# Substitutions in a nanobody designed against a DUF1491 family protein

The target is a DUF1491 family protein from Alphaproteobacteria.

Target sequence: MVGRKDLSQRGSVTGKKTVGVPIFNLMSRLTTTMLVAGVMAEANQERVTMVLEHRGDNDRGAILVKLENSDGMMRVEARHHDPDKGAVWAAIHQDDWIESHVATGLVEKQMRYDADCWVVAIETSRGTNPFAQYDRDHI

Starting nanobody, numbered sequentially along the chain: EVQLVESGGGLVQAGGSLRLSCVASGITISKNTMAWYRQPPGNERDWVATILGSITMYADSVKGRFTVSRDNAKNTLYLQMNSLEPEDTATYYCWDDDNEIWGQGTLVTVSS

A model of the two together, with the target as the first chain:
Amino acid sequence: MVGRKDLSQRGSVTGKKTVGVPIFNLMSRLTTTMLVAGVMAEANQERVTMVLEHRGDNDRGAILVKLENSDGMMRVEARHHDPDKGAVWAAIHQDDWIESHVATGLVEKQMRYDADCWVVAIETSRGTNPFAQYDRDHI
Amino acid sequence: EVQLVESGGGLVQAGGSLRLSCVASGITISKNTMAWYRQPPGNERDWVATILGSITMYADSVKGRFTVSRDNAKNTLYLQMNSLEPEDTATYYCWDDDNEIWGQGTLVTVSS
């Protein structure tokens, strides 16, 4: 198919300069926008249906993921930082799978509290979270 | 000076309950991502629970038994621990993810 060059090779890519300092390494931080885009690109290659329902803060927005299984049941996960293990994902509800209207209510409640959060909806046959896979595969 | 101070630990029988408190000073925690961690004797520190805005999240080992909450008027994070098991024995730490600050810890011992 199309032989598009993937820029995933490991190496610093220079972006912007800070005056008087060769600090290209300071431009390597991954924004939330770049993380979401990376996950969506990988999910597309694996034929996972993924929809960005709400865009949050470009740099540091929190991320909510709505997982829908083949029965139409939902699981809502949020990303949290573990100081030893890095990014960790966990459900924001006690039951394993919940009804769609319950999931919608939880997400709407969080969006009223923090309008800068991202919401991504994902259809998954096995309940796997592509964001969790991406975090495990990328540092 | 910014600090988090945990309290409420102690010795409790299996099946019992405790409520841990984490009082913040020098910062306001009402909008911060806050968490509880625990370190069992001789083991690595494990995540227990997180509160993020209106969201609460729990490790599988404590779901249904533990509840994280906060009281903004008192600038205090809580962990209500019910149906305690000997495996819950650990030093419990409060963590403020926004400021990257640990508390000093409070010891919980659950006897069989």

Every structure and outcome described here is computed, and none comes from a laboratory measurement.

Step 1. G53S, in the binder's CDR2, leaves predicted binding essentially unchanged. Gly53 only grazes Gln110 and Tyr113 on a target helix, whereas serine hydrogen-bonds to the first and packs against the second. These added contacts bring no evident benefit, and the starting design is kept.

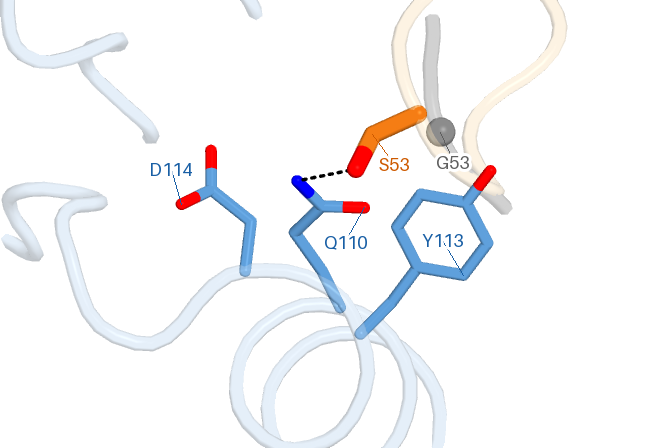
G53S near target Gln110, Tyr113 and Asp114, with the old side chain in gray, the new one in orange and target residues in blue. Throughout, dashed lines are the polar contacts of just the one model drawn; the discussion ignores those that don't recur across predictions.

Step 2. M57I, also in CDR2, is predicted to weaken binding. Met57 lies across a largely nonpolar patch formed by target Ala78, His80, Ala90 and Ile92. The shorter, branched isoleucine may fit less readily in this setting, but the variant cannot be placed reliably on the target, so its contacts are unknown. Methionine stays.

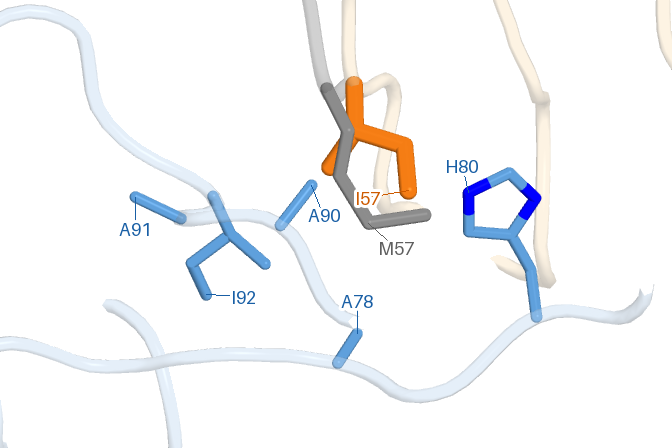
M57I with target Ala78, His80, Ala90 and Ile92.

Step 3. D97K, in CDR3, scores about level with the starting design. Lysine packs against target His81, as aspartate does, and binder Ser54 gains a hydrogen bond to the backbone of target Gln110. The charge reversal is not retained, and its small effect suggests that the sign of the charge matters little here.

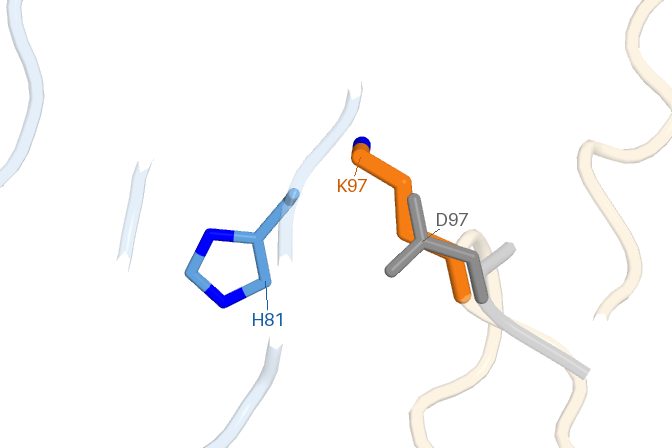
D97K beside target His81.

Step 4. D97S is favored by the calculation. Serine gives up most of the aspartate's contact with target His81, but the binder shifts and its Trp95 now packs against that histidine. A small, uncharged residue may let CDR3 settle more comfortably than either charged one does. This becomes the best design so far.

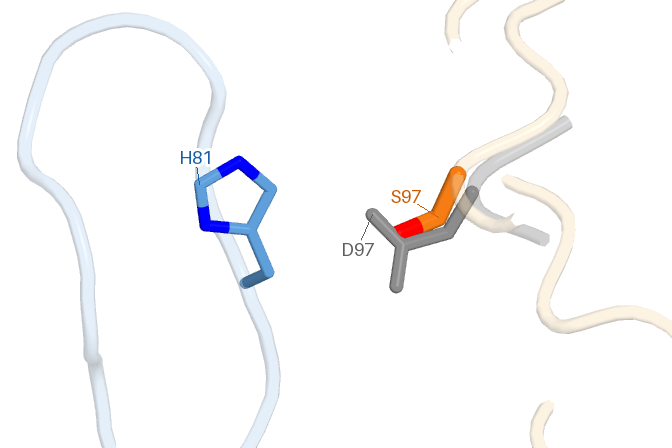
D97S beside target His81.

Step 5. L52M+W95Q+E100T, spanning CDR2 and CDR3, produces no clear predicted change. Met52, like leucine, touches the target only lightly. Gln95 loses most of the tryptophan's packing on target His81 and Pro83, while Thr100 picks up Pro83. As the binder shifts, its Tyr58 meets target Gln94, but its Tyr37, Thr50 and Ser54 lose contacts with Asp82, His80 and Tyr113, respectively. Gains and losses may cancel, and none of the substitutions is carried forward.

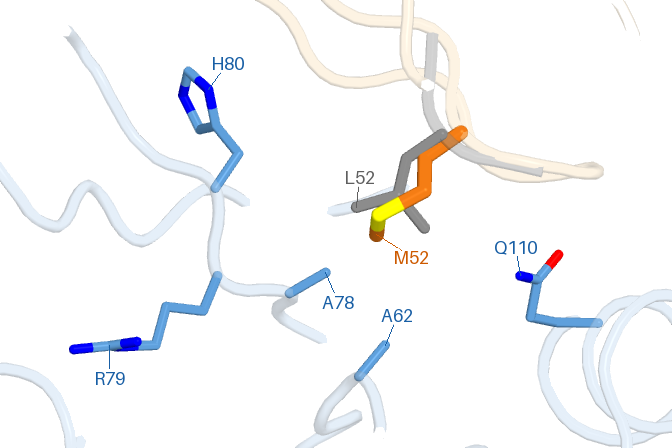
L52M with target Ala62, Ala78, Arg79 and Gln110.

Step 6. M57I, now made alongside Ser97, scores below the best design so far. Isoleucine packs only on target Ala90, giving up the methionine's contacts with Ala78, His80 and Ile92. Binder Asn72 gains a hydrogen bond to target Tyr113, which apparently does not compensate. In this arrangement the longer methionine seems to cover the patch better, and it is kept.

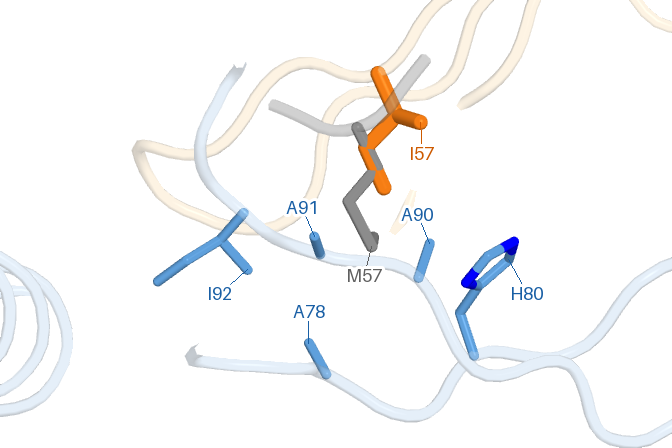
M57I with target Ala78, His80, Ala90 and Ile92.

Step 7. L52M+S54T, both in CDR2, is predicted to strengthen binding. Thr54 preserves the serine's packing on target Lys109 and Tyr113 and its hydrogen bonds to Gln110. Met52 adds a slight touch on target Ala78 to the leucine's glancing contacts with Ala62, Arg79 and Gln110. Such small differences do not explain the gain, and neither substitution can be credited alone. Both enter the best design so far.

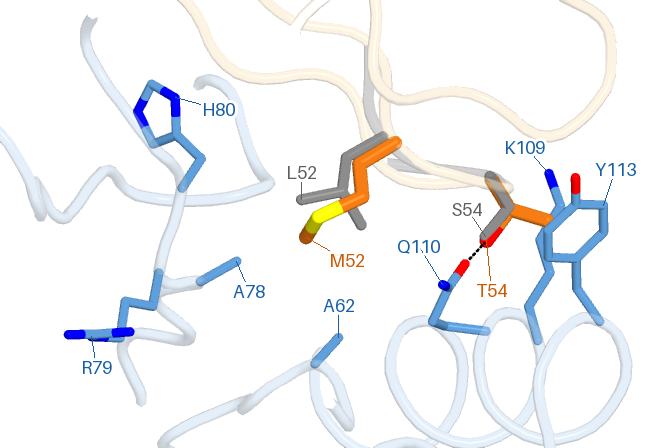
S54T and L52M with target Ala62, Ala78, Arg79, Lys109, Gln110 and Tyr113.

Step 8. T54H+T56W+Y58H, all in CDR2, is disfavored by the calculation. His54 keeps the threonine's packing and its backbone hydrogen bond to target Gln110, but loses the other hydrogen bond to that residue. Trp56, for all its bulk, only brushes target Ile92, and His58 gives up the tyrosine's contact with Gln94. Either lost contact could contribute, and the set is dropped.

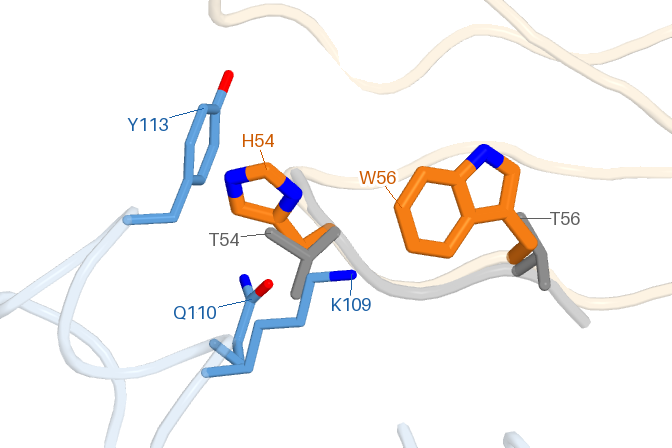
T54H and T56W, shown with target Lys109, Gln110 and Tyr113.

Step 9. K31Y+G53F, in CDR1 and CDR2, gives a predicted loss. Tyr31 lacks even the lysine's faint contact with target Tyr113. Phe53 packs on Tyr113 and Asp114, but backbone hydrogen bonds from binder Ser30 to Tyr113 and from Thr54 to Gln110 disappear. A nonpolar ring beside an aspartate may be poor compensation for them. Neither substitution is kept.

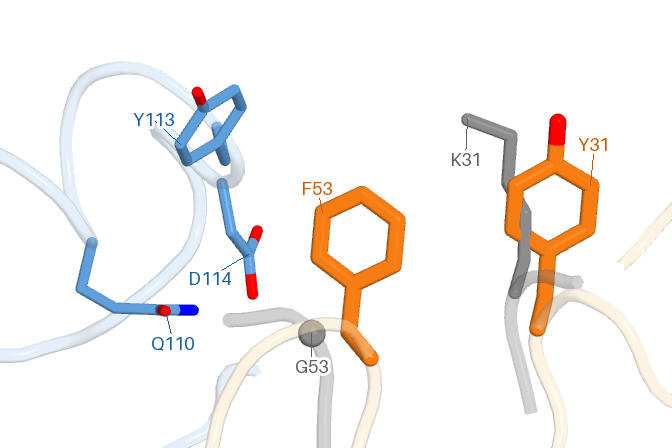
G53F and K31Y, shown with target Gln110, Tyr113 and Asp114.

Step 10. With M52L+G53R+S97D, the design is expected to be a weaker binder. Arg53 forms a salt bridge with target Asp114, Asp97 hydrogen-bonds to His81, and Leu52 remains in loose contact. The binder shifts, losing the same two backbone hydrogen bonds as in step 9, along with the packing of Thr54 on target Lys109. Since two of the substitutions undo earlier accepted changes, the loss cannot be assigned to arginine. All three are discarded.

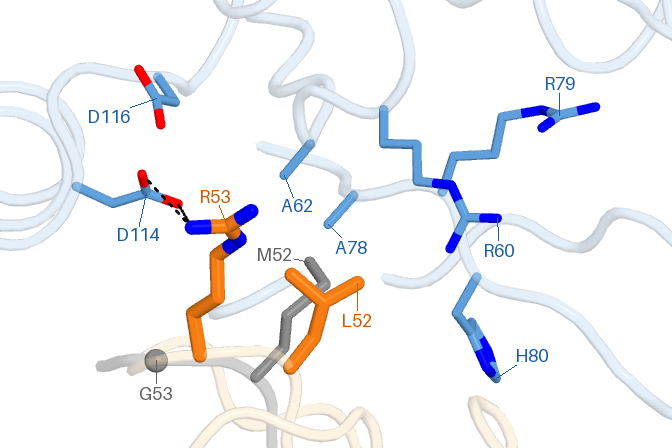
G53R and M52L with target Ala62, Arg79, His80, Asp114 and Asp116.

Step 11. G53K+T56K+M57I, all in CDR2, scores above the best design so far and replaces it. Lys53 reaches beyond the target helix to form salt bridges with both Asp114 and Asp116, while Lys56 barely meets Ile92. The binder shifts, again giving up the two backbone hydrogen bonds and the Lys109 contact. In exchange, framework Tyr37 packs on and hydrogen-bonds to target His80, and Trp47 reaches Val88. Ile57 now covers the same patch as methionine, which suggests that its fit depends on how the binder sits.

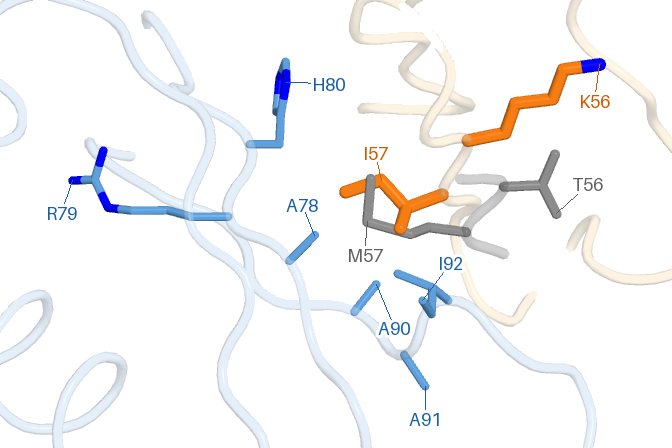
M57I and T56K with target Ala78, His80, Ala90, Ala91 and Ile92.

Step 12. I55V, in CDR2, brings a large predicted loss. Valine still packs on target Leu64 and Gln110, but it is one carbon smaller and may fill the space less completely. The binder moves, and its Ser97 loses a backbone hydrogen bond to target Arg29, while its Asp98 gains a salt bridge with Arg60. The contacts alone do not account for so large an effect. Isoleucine is retained.

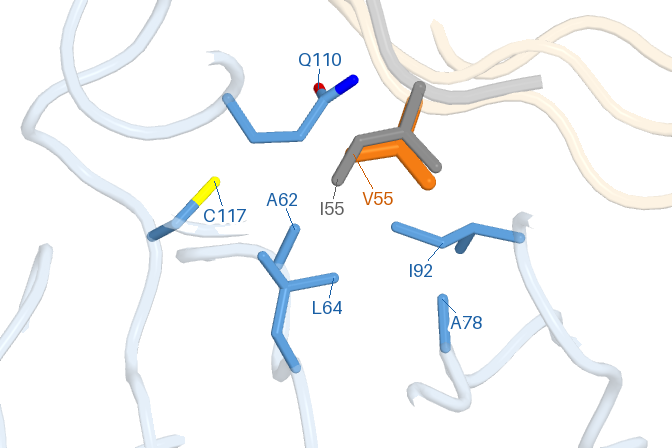
I55V with target Ala62, Leu64, Ala78, Ile92, Gln110 and Cys117.

Step 13. K56L+S97H+E100L, in CDR2 and CDR3, is strongly disfavored by the calculation. His97 packs on target His81 in place of the serine's hydrogen bonds to Arg29. Leu56 makes only glancing contacts, and Leu100 makes no lasting ones. In the shifted complex, binder Met52 packs on target His80, but Tyr37 loses that residue and Trp47 loses Val88. The result is consistent with a preference for serine at position 97, without isolating it. The set is rejected.

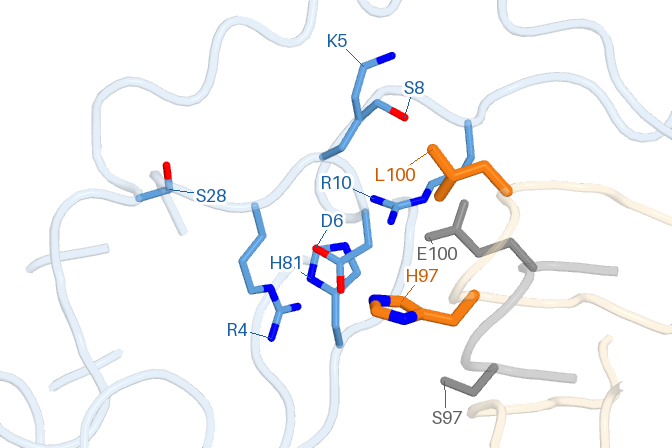
S97H and E100L, shown with target residues including Arg4, Ser28 and His81.

Step 14. K53G is predicted to weaken binding sharply. Glycine removes both salt bridges to target Asp114 and Asp116. The binder shifts and recovers some contacts around the target helix, including the Ser30 backbone hydrogen bond to Tyr113, but its Tyr37 and Trp47 lose His80 and Val88. This single reversion isolates Lys53 as a major contributor alongside Lys56 and Ile57, probably through both charge pairing and its influence on how the framework sits. Lysine stays.

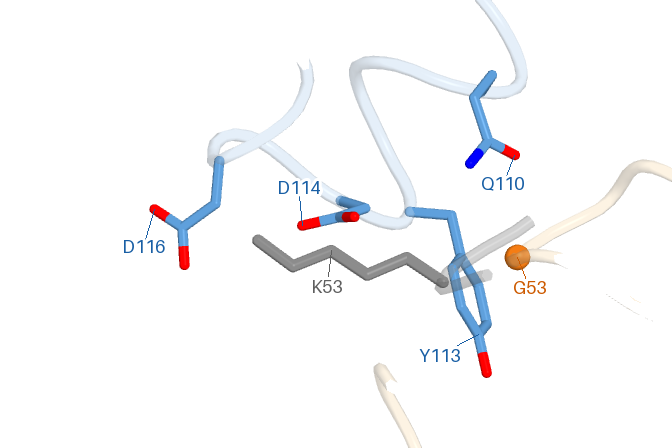
K53G with target Gln110, Tyr113, Asp114 and Asp116.

Step 15. T54N+Y58P+S97V, in CDR2 and CDR3, scores far below the best design so far. It replaces Thr54, which contacts target Gln110 and Tyr113, and removes the hydroxyl of Ser97, which hydrogen-bonds to Arg29. Proline may also distort the backbone where Tyr58 lightly touches target Ala90. No dependable arrangement of the complex emerges, so these explanations remain tentative, and the substitutions are not kept.

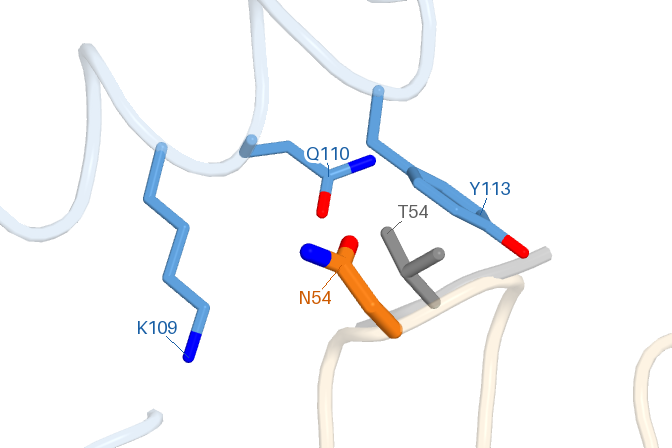
T54N with target Lys109, Gln110 and Tyr113.

The best design overall is that of step 11, carrying L52M+G53K+S54T+T56K+M57I+D97S. It is expected to be a much stronger binder than the starting nanobody, and its interface is predicted with confidence.

Final sequence: EVQLVESGGGLVQAGGSLRLSCVASGITISKNTMAWYRQPPGNERDWVATIMKTIKIYADSVKGRFTVSRDNAKNTLYLQMNSLEPEDTATYYCWDSDNEIWGQGTLVTVSS

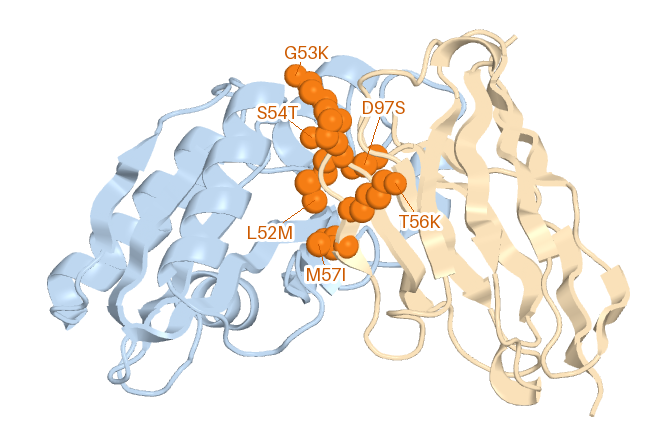
The whole final complex, with the target in pale blue, the binder in pale orange and the side chains that differ from the start as orange spheres.

Against this target, the predictions favor a CDR2 that combines charge pairing with close nonpolar packing. Lysine at binder position 53 pairs with target Asp114 and Asp116, and isoleucine at 55 packs on Leu64 and Gln110. Position 54 suits a small hydroxyl side chain that hydrogen-bonds to Gln110. Position 57 needs a hydrophobic residue that covers Ala78, His80, Ala90 and Ile92. Methionine does so in the earlier designs, and isoleucine is accepted only in the company of Lys53 and Lys56. In CDR3, the favored residue at 97 is serine, which reaches target Arg29 in the final model.

The rest of the modelled interface relies largely on the framework. Binder Tyr37, Trp47 and Thr50 gather around target His80, Arg45 pairs with Asp84, and Tyr37 and Trp102 join Trp95 of CDR3 against Pro83. Apart from Trp95, these positions are never varied, so their importance is inferred from contacts alone.

The predictions argue against shortening Ile55, removing Lys53 or introducing Ile57 by itself. Larger or charged residues at 97, and aromatic residues at 53, 54 or 56, bring no predicted gain, although most of these are tested only in combinations. A new local contact is best judged together with the contacts lost when the binder shifts to make it.